The target is the bacterial flagellar secretion chaperone FliS.

Target sequence: MNGSAAISTYRSVSNQSAVVDTNPHQLVLMLIDGAIEKTGAALGRLRSGEIAEKGRLIGGSIAIIDGLRVSLDHEAGGELAANLERIYDYMSRRLLEANMRNEPAGLEEVISLLKEIREAWSAIPQEVRGGRCARSDGRQQTLAAQ

Starting minibinder sequence: MAGMTIREQLQWQAREKPDKPDYRLSEAQQDLIREMILIFFEDDEGESAESLARLTDVLERLYRVVRRERREFRERREGRGRRRR

Co-folded model of the target and the binder:
Amino acid sequence: MNGSAAISTYRSVSNQSAVVDTNPHQLVLMLIDGAIEKTGAALGRLRSGEIAEKGRLIGGSIAIIDGLRVSLDHEAGGELAANLERIYDYMSRRLLEANMRNEPAGLEEVISLLKEIREAWSAIPQEVRGGRCARSDGRQQTLAAQ
Amino acid sequence: MAGMTIREQLQWQAREKPDKPDYRLSEAQQDLIREMILIFFEDDEGESAESLARLTDVLERLYRVVRRERREFRERREGRGRRRR
Repeated sequence: MNGSAAISTYRSVSNQSAVVDTNPHQLVLMLIDGAIEKTGAALGRLRSGEIAEKGRLIGGSIAIIDGLRVSLDHEAGGELAANLERIYDYMSRRLLEANMRNEPAGLEEVISLLKEIREAWSAIPQEVRGGRCARSDGRQQTLAAQ
Repeated sequence: MAGMTIREQLQWQAREKPDKPDYRLSEAQQDLIREMILIFFEDDEGESAESLARLTDVLERLYRVVRRERREFRERREGRGRRRR
């Protein structure tokens, strides 16, 4: 009916506020989540036979993955950044291939890799993440609601 | 197989080399990344040709910013020493 549209609007506004206050570590997480979401949506469109929509969603995911790749700081990240670059590059190629061949398996593989990167990125202790909000006084509000 | 998983690599880096972050984003890069994120939040389905074109445009601008910043960093280290005479 019409409740679904209202909920989507509310979530969109809430997400915009979170982006404005987001530190660099969270920005990376949001990009990874966006790529997972777009690739997952593309998988659904592929299975429904909506090929044009699937292609655009894959294109969006590739753009996000390329943003992650381009933003890597090889001087600070060393071997880890080089490994991540190869993996992002592989994922972009795999998505292109899966898109051309309409292969769900390629989309599923990229989703799995993105989730691995997300889990590893989320597991980094806060003291090494390099970017809390610009508060240095330790004014950390607990998000222990988890 | 003796390769480390991505998760193991990231955890090893955080534990053994905590001062070696993999993303150090300039403010210009952060602004463009925020723009990318907002584009996909605004499009609930994420499937319009307009959204894809906007994402692609932001990605191209991000690439140019990164290239410019890396060039400027290199030039500061090298160029300053040559312009003495």

All structures and binding outcomes here were predicted by computer, and none was measured.

## Mutant 1: R24->P/G46->D

Both substitutions fell in binder loops, where R24 formed a salt bridge with FliS D73 and the G46 backbone hydrogen-bonded to FliS K38. The computed result was weaker binding, so the starting design remained the baseline. D46 added a salt bridge to FliS K38, while P24 only rested against FliS D73. The new ion pair may not have repaid the loss of the old one.

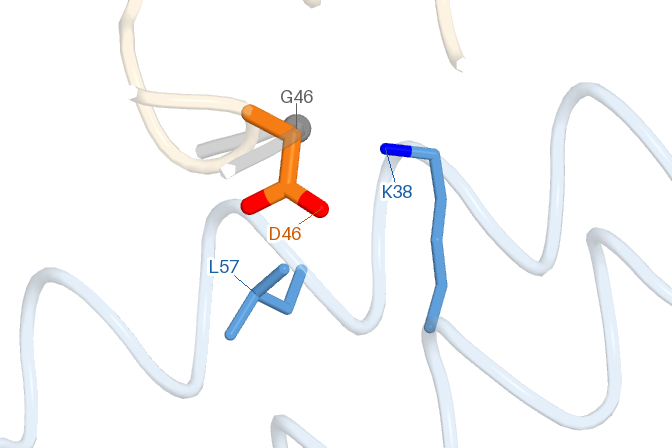
G46->D beside FliS K38 and L57, with the old residue gray, the new one orange and target residues blue. In every panel, a dashed line is a polar contact in that particular model; the text goes by what most predictions agree on, which may be fewer bonds.

## Mutant 2: L10->D/I37->V

L10, in binder helix 1, lay against FliS L80, L84 and A120; I37, in helix 2, met FliS L27 and M30. Modeling suggested that the pair loosened binding greatly, and it was dropped. The binder could not be placed reliably. A carboxylate in a hydrophobic patch was the likelier culprit, although the shorter valine may have contributed.

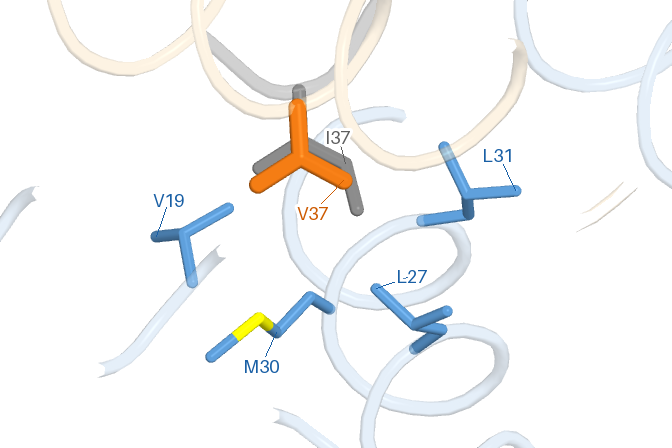
I37->V with FliS V19, L27, M30 and L31.

## Mutant 3: L10->F/F73->R

Here L10, on FliS L80, L84 and A120, changed together with F73, which leaned from helix 3 onto FliS E75. Introducing both was predicted to raise binding, and this became the baseline. F10 additionally reached FliS W121 and I124, and R73 paired with FliS D73. Either fuller hydrophobic packing or better charge matching could have been responsible.

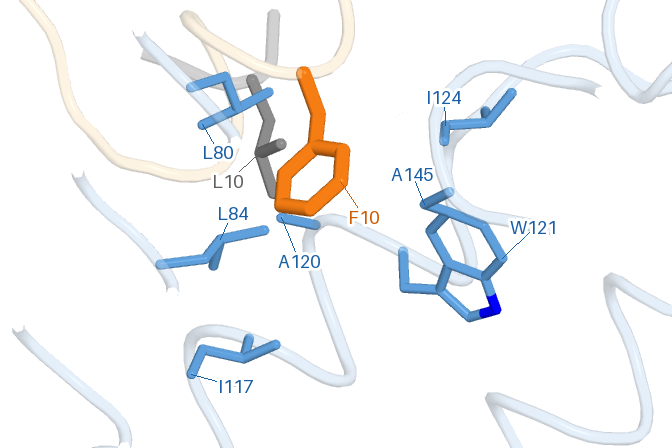
L10->F among FliS L80, L84, A120, W121 and I124.

## Mutant 4: F40->E

F40, in helix 2, contacted FliS G34, K38 and I64. With glutamate there, the binder kept about the same predicted affinity, and the baseline stood. E40 still touched FliS K38 and I64, suggesting that the aromatic ring was dispensable.

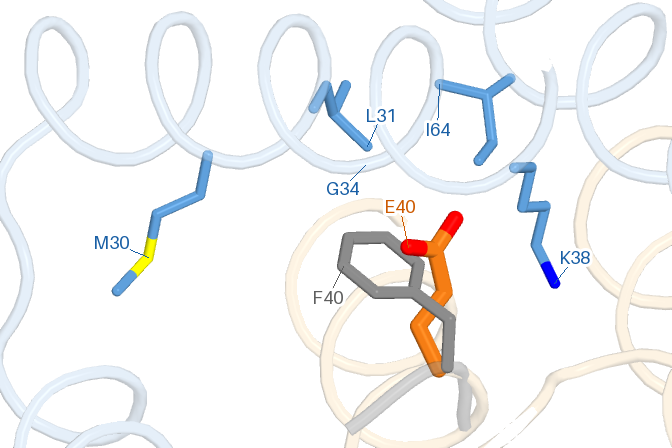
F40->E near FliS G34, K38 and I64.

## Mutant 5: L52->M/Y63->F

In helix 3, L52 sat against FliS R56 and G59, while Y63 touched FliS V70 and hydrogen-bonded to FliS R69. Owing to these substitutions, the modeled complex weakened sharply, and neither was kept. Both new residues retained their packing partners, but the hydrogen bond vanished and binder L55 left FliS G60. The missing hydroxyl or a subtly reseated helix might have accounted for the drop.

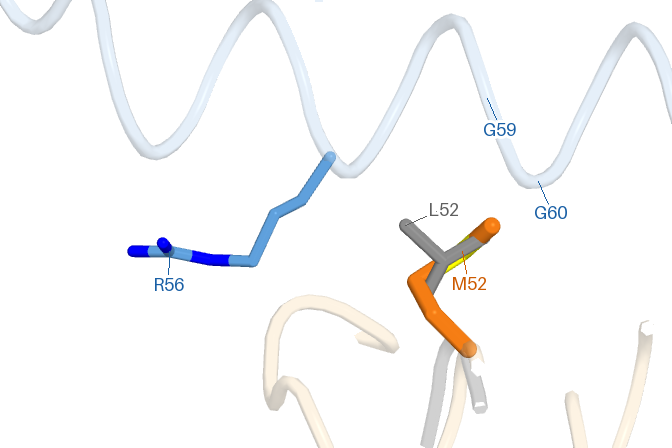
L52->M beside FliS R56, G59 and G60.

## Mutant 6: Y23->M

The binder's loop residue Y23 nestled among FliS V28, L68, S71, L72 and W121, hydrogen-bonding to the target's Y88 and L68 backbone. Methionine seemed to hurt predicted binding and was set aside. It made neither bond and touched only FliS V28, L72 and W121, while binder D22 lost its backbone bond to FliS D73. Tyrosine probably anchored the surrounding loop.

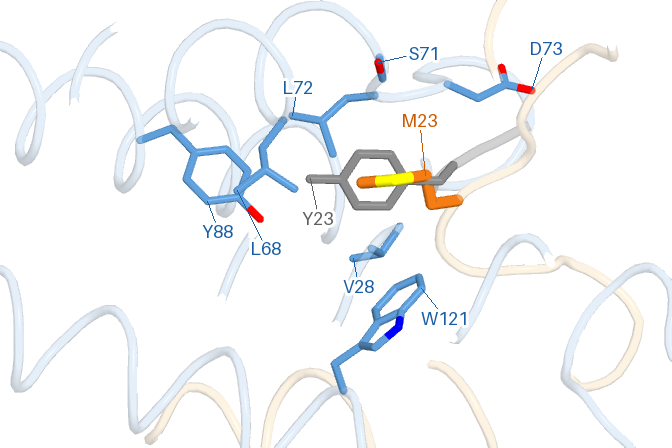
Y23->M among FliS V28, L68, L72, Y88 and W121.

## Mutant 7: L52->S

This time L52, lying on FliS R56 and G59, changed alone. Computed binding was far weaker, and leucine stayed. Serine only grazed FliS R56, and binder L55 lost contact with FliS A63. Because glycine offers no side chain, this stretch of the target probably depended on the binder to supply nonpolar bulk.

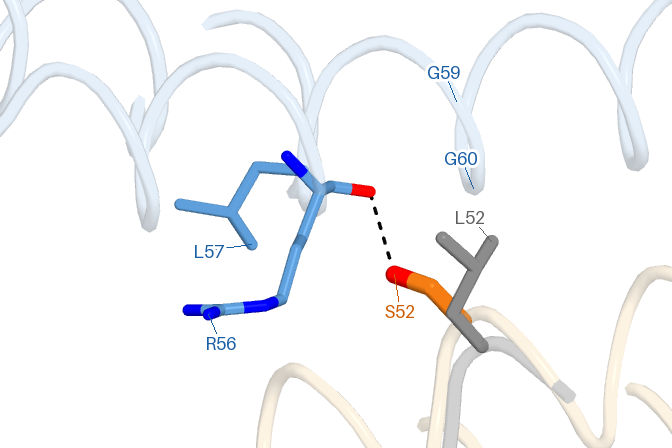
L52->S with FliS R56, L57, G59 and G60.

## Mutant 8: Q13->V

Q13, in helix 1, rested on FliS L80. The modeled complex suggested that valine loosened binding relative to the baseline, which was retained. V13 touched the same residue, so the contacts did not explain the loss.

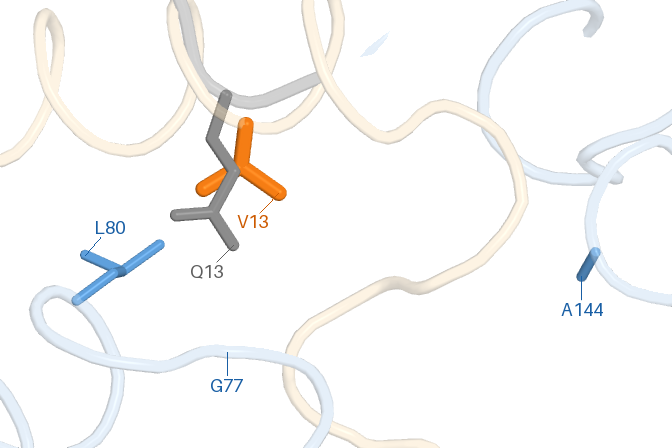
Q13->V near FliS G77 and L80.

## Mutant 9: F40->I/Y63->K

F40 lay against FliS G34, K38 and I64, and Y63 engaged FliS R69 and V70. Introducing the pair was predicted to raise binding substantially, making it the new baseline. I40 kept the same partners. K63 still touched FliS V70 and formed a salt bridge with FliS D66, despite the nearby positive charge of FliS R69. That bridge was a plausible source of the gain, but neither substitution was tested alone.

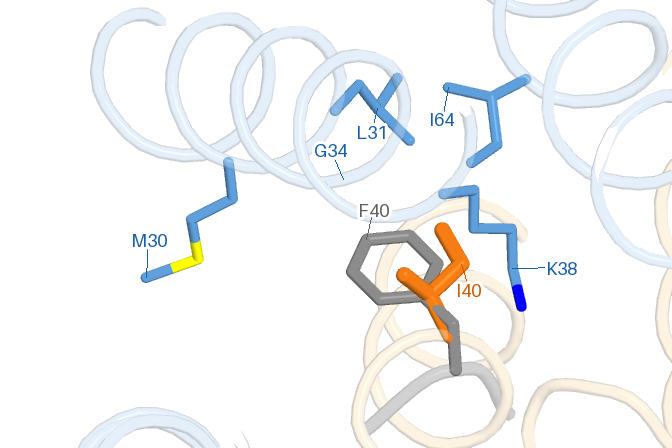
F40->I with FliS L31, G34, K38 and I64.

## Mutant 10: R70->N/R77->K

Farther along helix 3, R70 hydrogen-bonded to the backbone of FliS V70 and L72, and R77 paired with FliS E75. These substitutions lowered the binder's predicted affinity and were discarded. K77 preserved its salt bridge, but N70 found no stable contact, and binder R24 lost its bridge to FliS D73. Asparagine was probably too short to reach the target backbone.

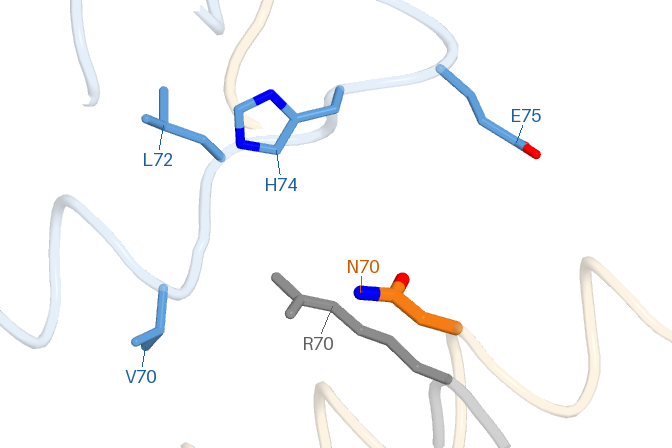
R70->N near FliS V70, L72, H74 and E75.

## Mutant 11: I33->A/L52->I

I33, in helix 2, covered FliS L27 and L31, and L52 met FliS R56 and G59. With both replaced, the modeled complex weakened greatly, leaving the baseline in place. A33 scarcely reached the two target leucines, and I52 no longer touched FliS G59. Poorer packing at either site could have been the cause.

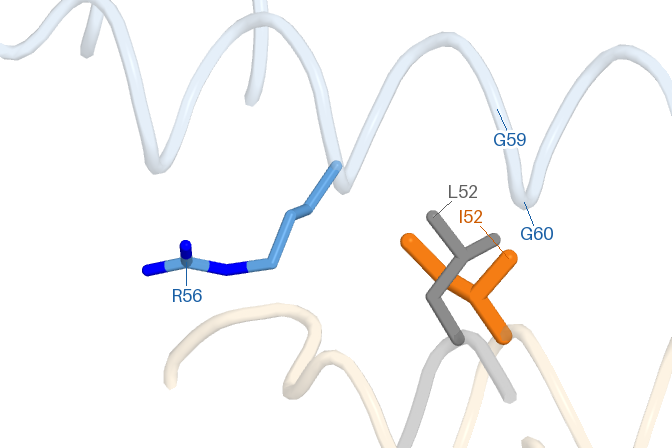
L52->I beside FliS R56, G59 and G60.

## Mutant 12: I6->V/R73->Y

In this baseline, I6 of helix 1 contacted FliS I87, E116, I117 and A120, and R73 paired with FliS E75. The substitutions seemed to hurt predicted binding badly and were not carried forward. V6 retained only FliS I87, and Y73 touched FliS E75 without a salt bridge. Lost packing and lost charge pairing may both have mattered.

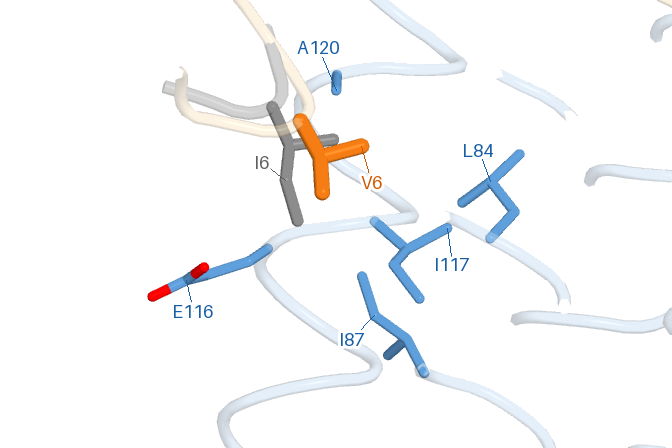
I6->V among FliS I87, E116, I117 and A120.

## Mutant 13: D22->P

The binder's loop residue D22 made backbone hydrogen bonds with FliS D73 and R132, formed a salt bridge with the latter and touched FliS W121. Computed binding was tighter with proline, which joined the baseline. P22 gave up FliS R132 but kept the other contacts and added FliS L80 and L84. A nonpolar side chain apparently suited these leucines better, and the ring may also have steadied the loop.

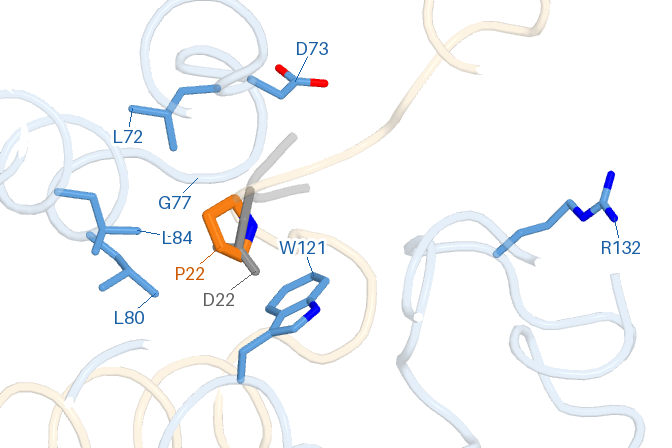
D22->P with FliS D73, L80, L84, W121 and R132.

## Mutant 14: F10->L/Y23->R

F10 spanned FliS L80, L84, A120, W121 and I124, while Y23 occupied the site lined by FliS L68, Y88 and W121. Modeling suggested looser binding than the baseline, so both aromatics stayed. L10 lost FliS L84. R23 hydrogen-bonded to the target's S71 and L68 backbone but lost FliS Y88 and W121. Reduced hydrophobic packing at either position was a likely cost.

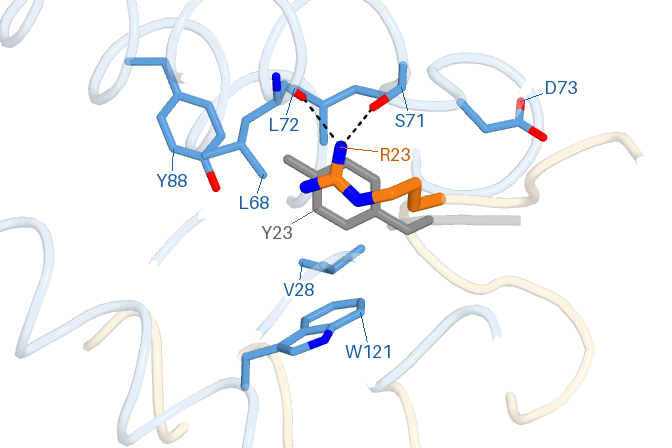
Y23->R among FliS L68, S71, L72, Y88 and W121.

## Mutant 15: P22->V/E47->G

P22 lay on FliS L80, L84 and W121. In another binder loop, E47 paired with FliS R45, touched FliS L57 and bonded through its backbone to FliS R56. Introducing both substitutions was predicted to leave binding roughly intact, and the baseline was unchanged. V22 contacted FliS L80, A81 and L84 and kept the backbone bond to FliS D73; G47 retained only its backbone bond. A new salt bridge from binder D43 to FliS K38 may have offset the one lost.

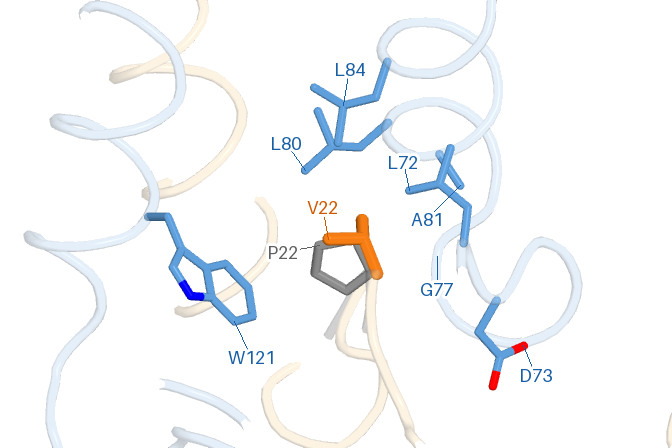
P22->V near FliS D73, L80, A81, L84 and W121.

## Mutant 16: D43->E

The binder's loop residue D43 only brushed FliS R11. Glutamate kept the predicted affinity about level and was not adopted. E43 made the same glancing contact, suggesting that extra length offered little here.

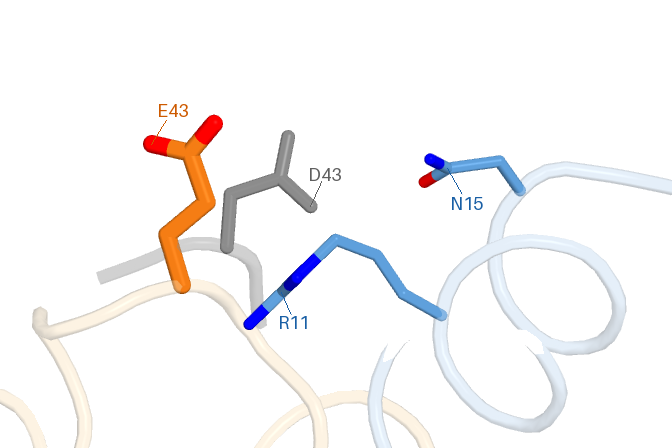
D43->E beside FliS R11 and N15.

## The best design and what the predictions favored

Mutant 13 ranked best overall, with predicted binding far better than the start. It carried L10->F/D22->P/F40->I/Y63->K/F73->R.

Final sequence: MAGMTIREQFQWQAREKPDKPPYRLSEAQQDLIREMILIIFEDDEGESAESLARLTDVLERLKRVVRRERRERRERREGRGRRRR

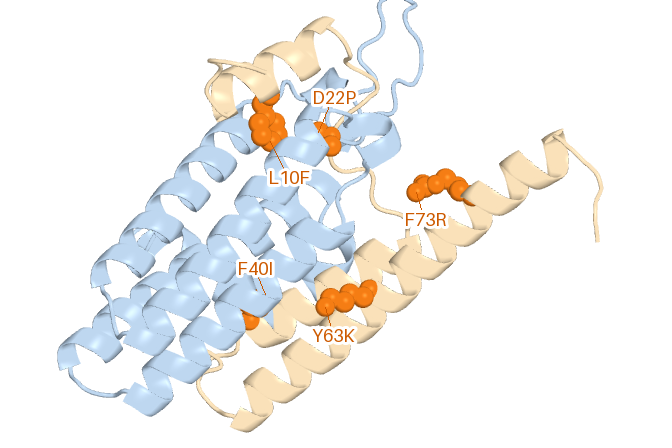
The final complex, with FliS pale blue, the binder pale orange and side chains that differ from the start as orange spheres.

The predictions favored nonpolar coverage of the FliS surface around L80, L84, I87 and W121, supplied by binder I6, F10 and P22, with valine a possible alternative at 22. Single substitutions also supported binder Y23, for its ring and hydroxyl, L52, for its bulk beside FliS G59, and Q13, for unclear reasons.

Paired substitutions gave less direct support for a large aliphatic residue at binder position 33 and for long, basic side chains facing FliS residues 66 to 75, namely binder R24, K63, R70 and R73. Binder positions 40 and 43 were more forgiving. The changes to avoid, on these predictions, were a negative charge at binder position 10, smaller side chains at 6, 33 or 52, replacement of Y23, and removal of the arginines that reached the target's backbone and acidic groups.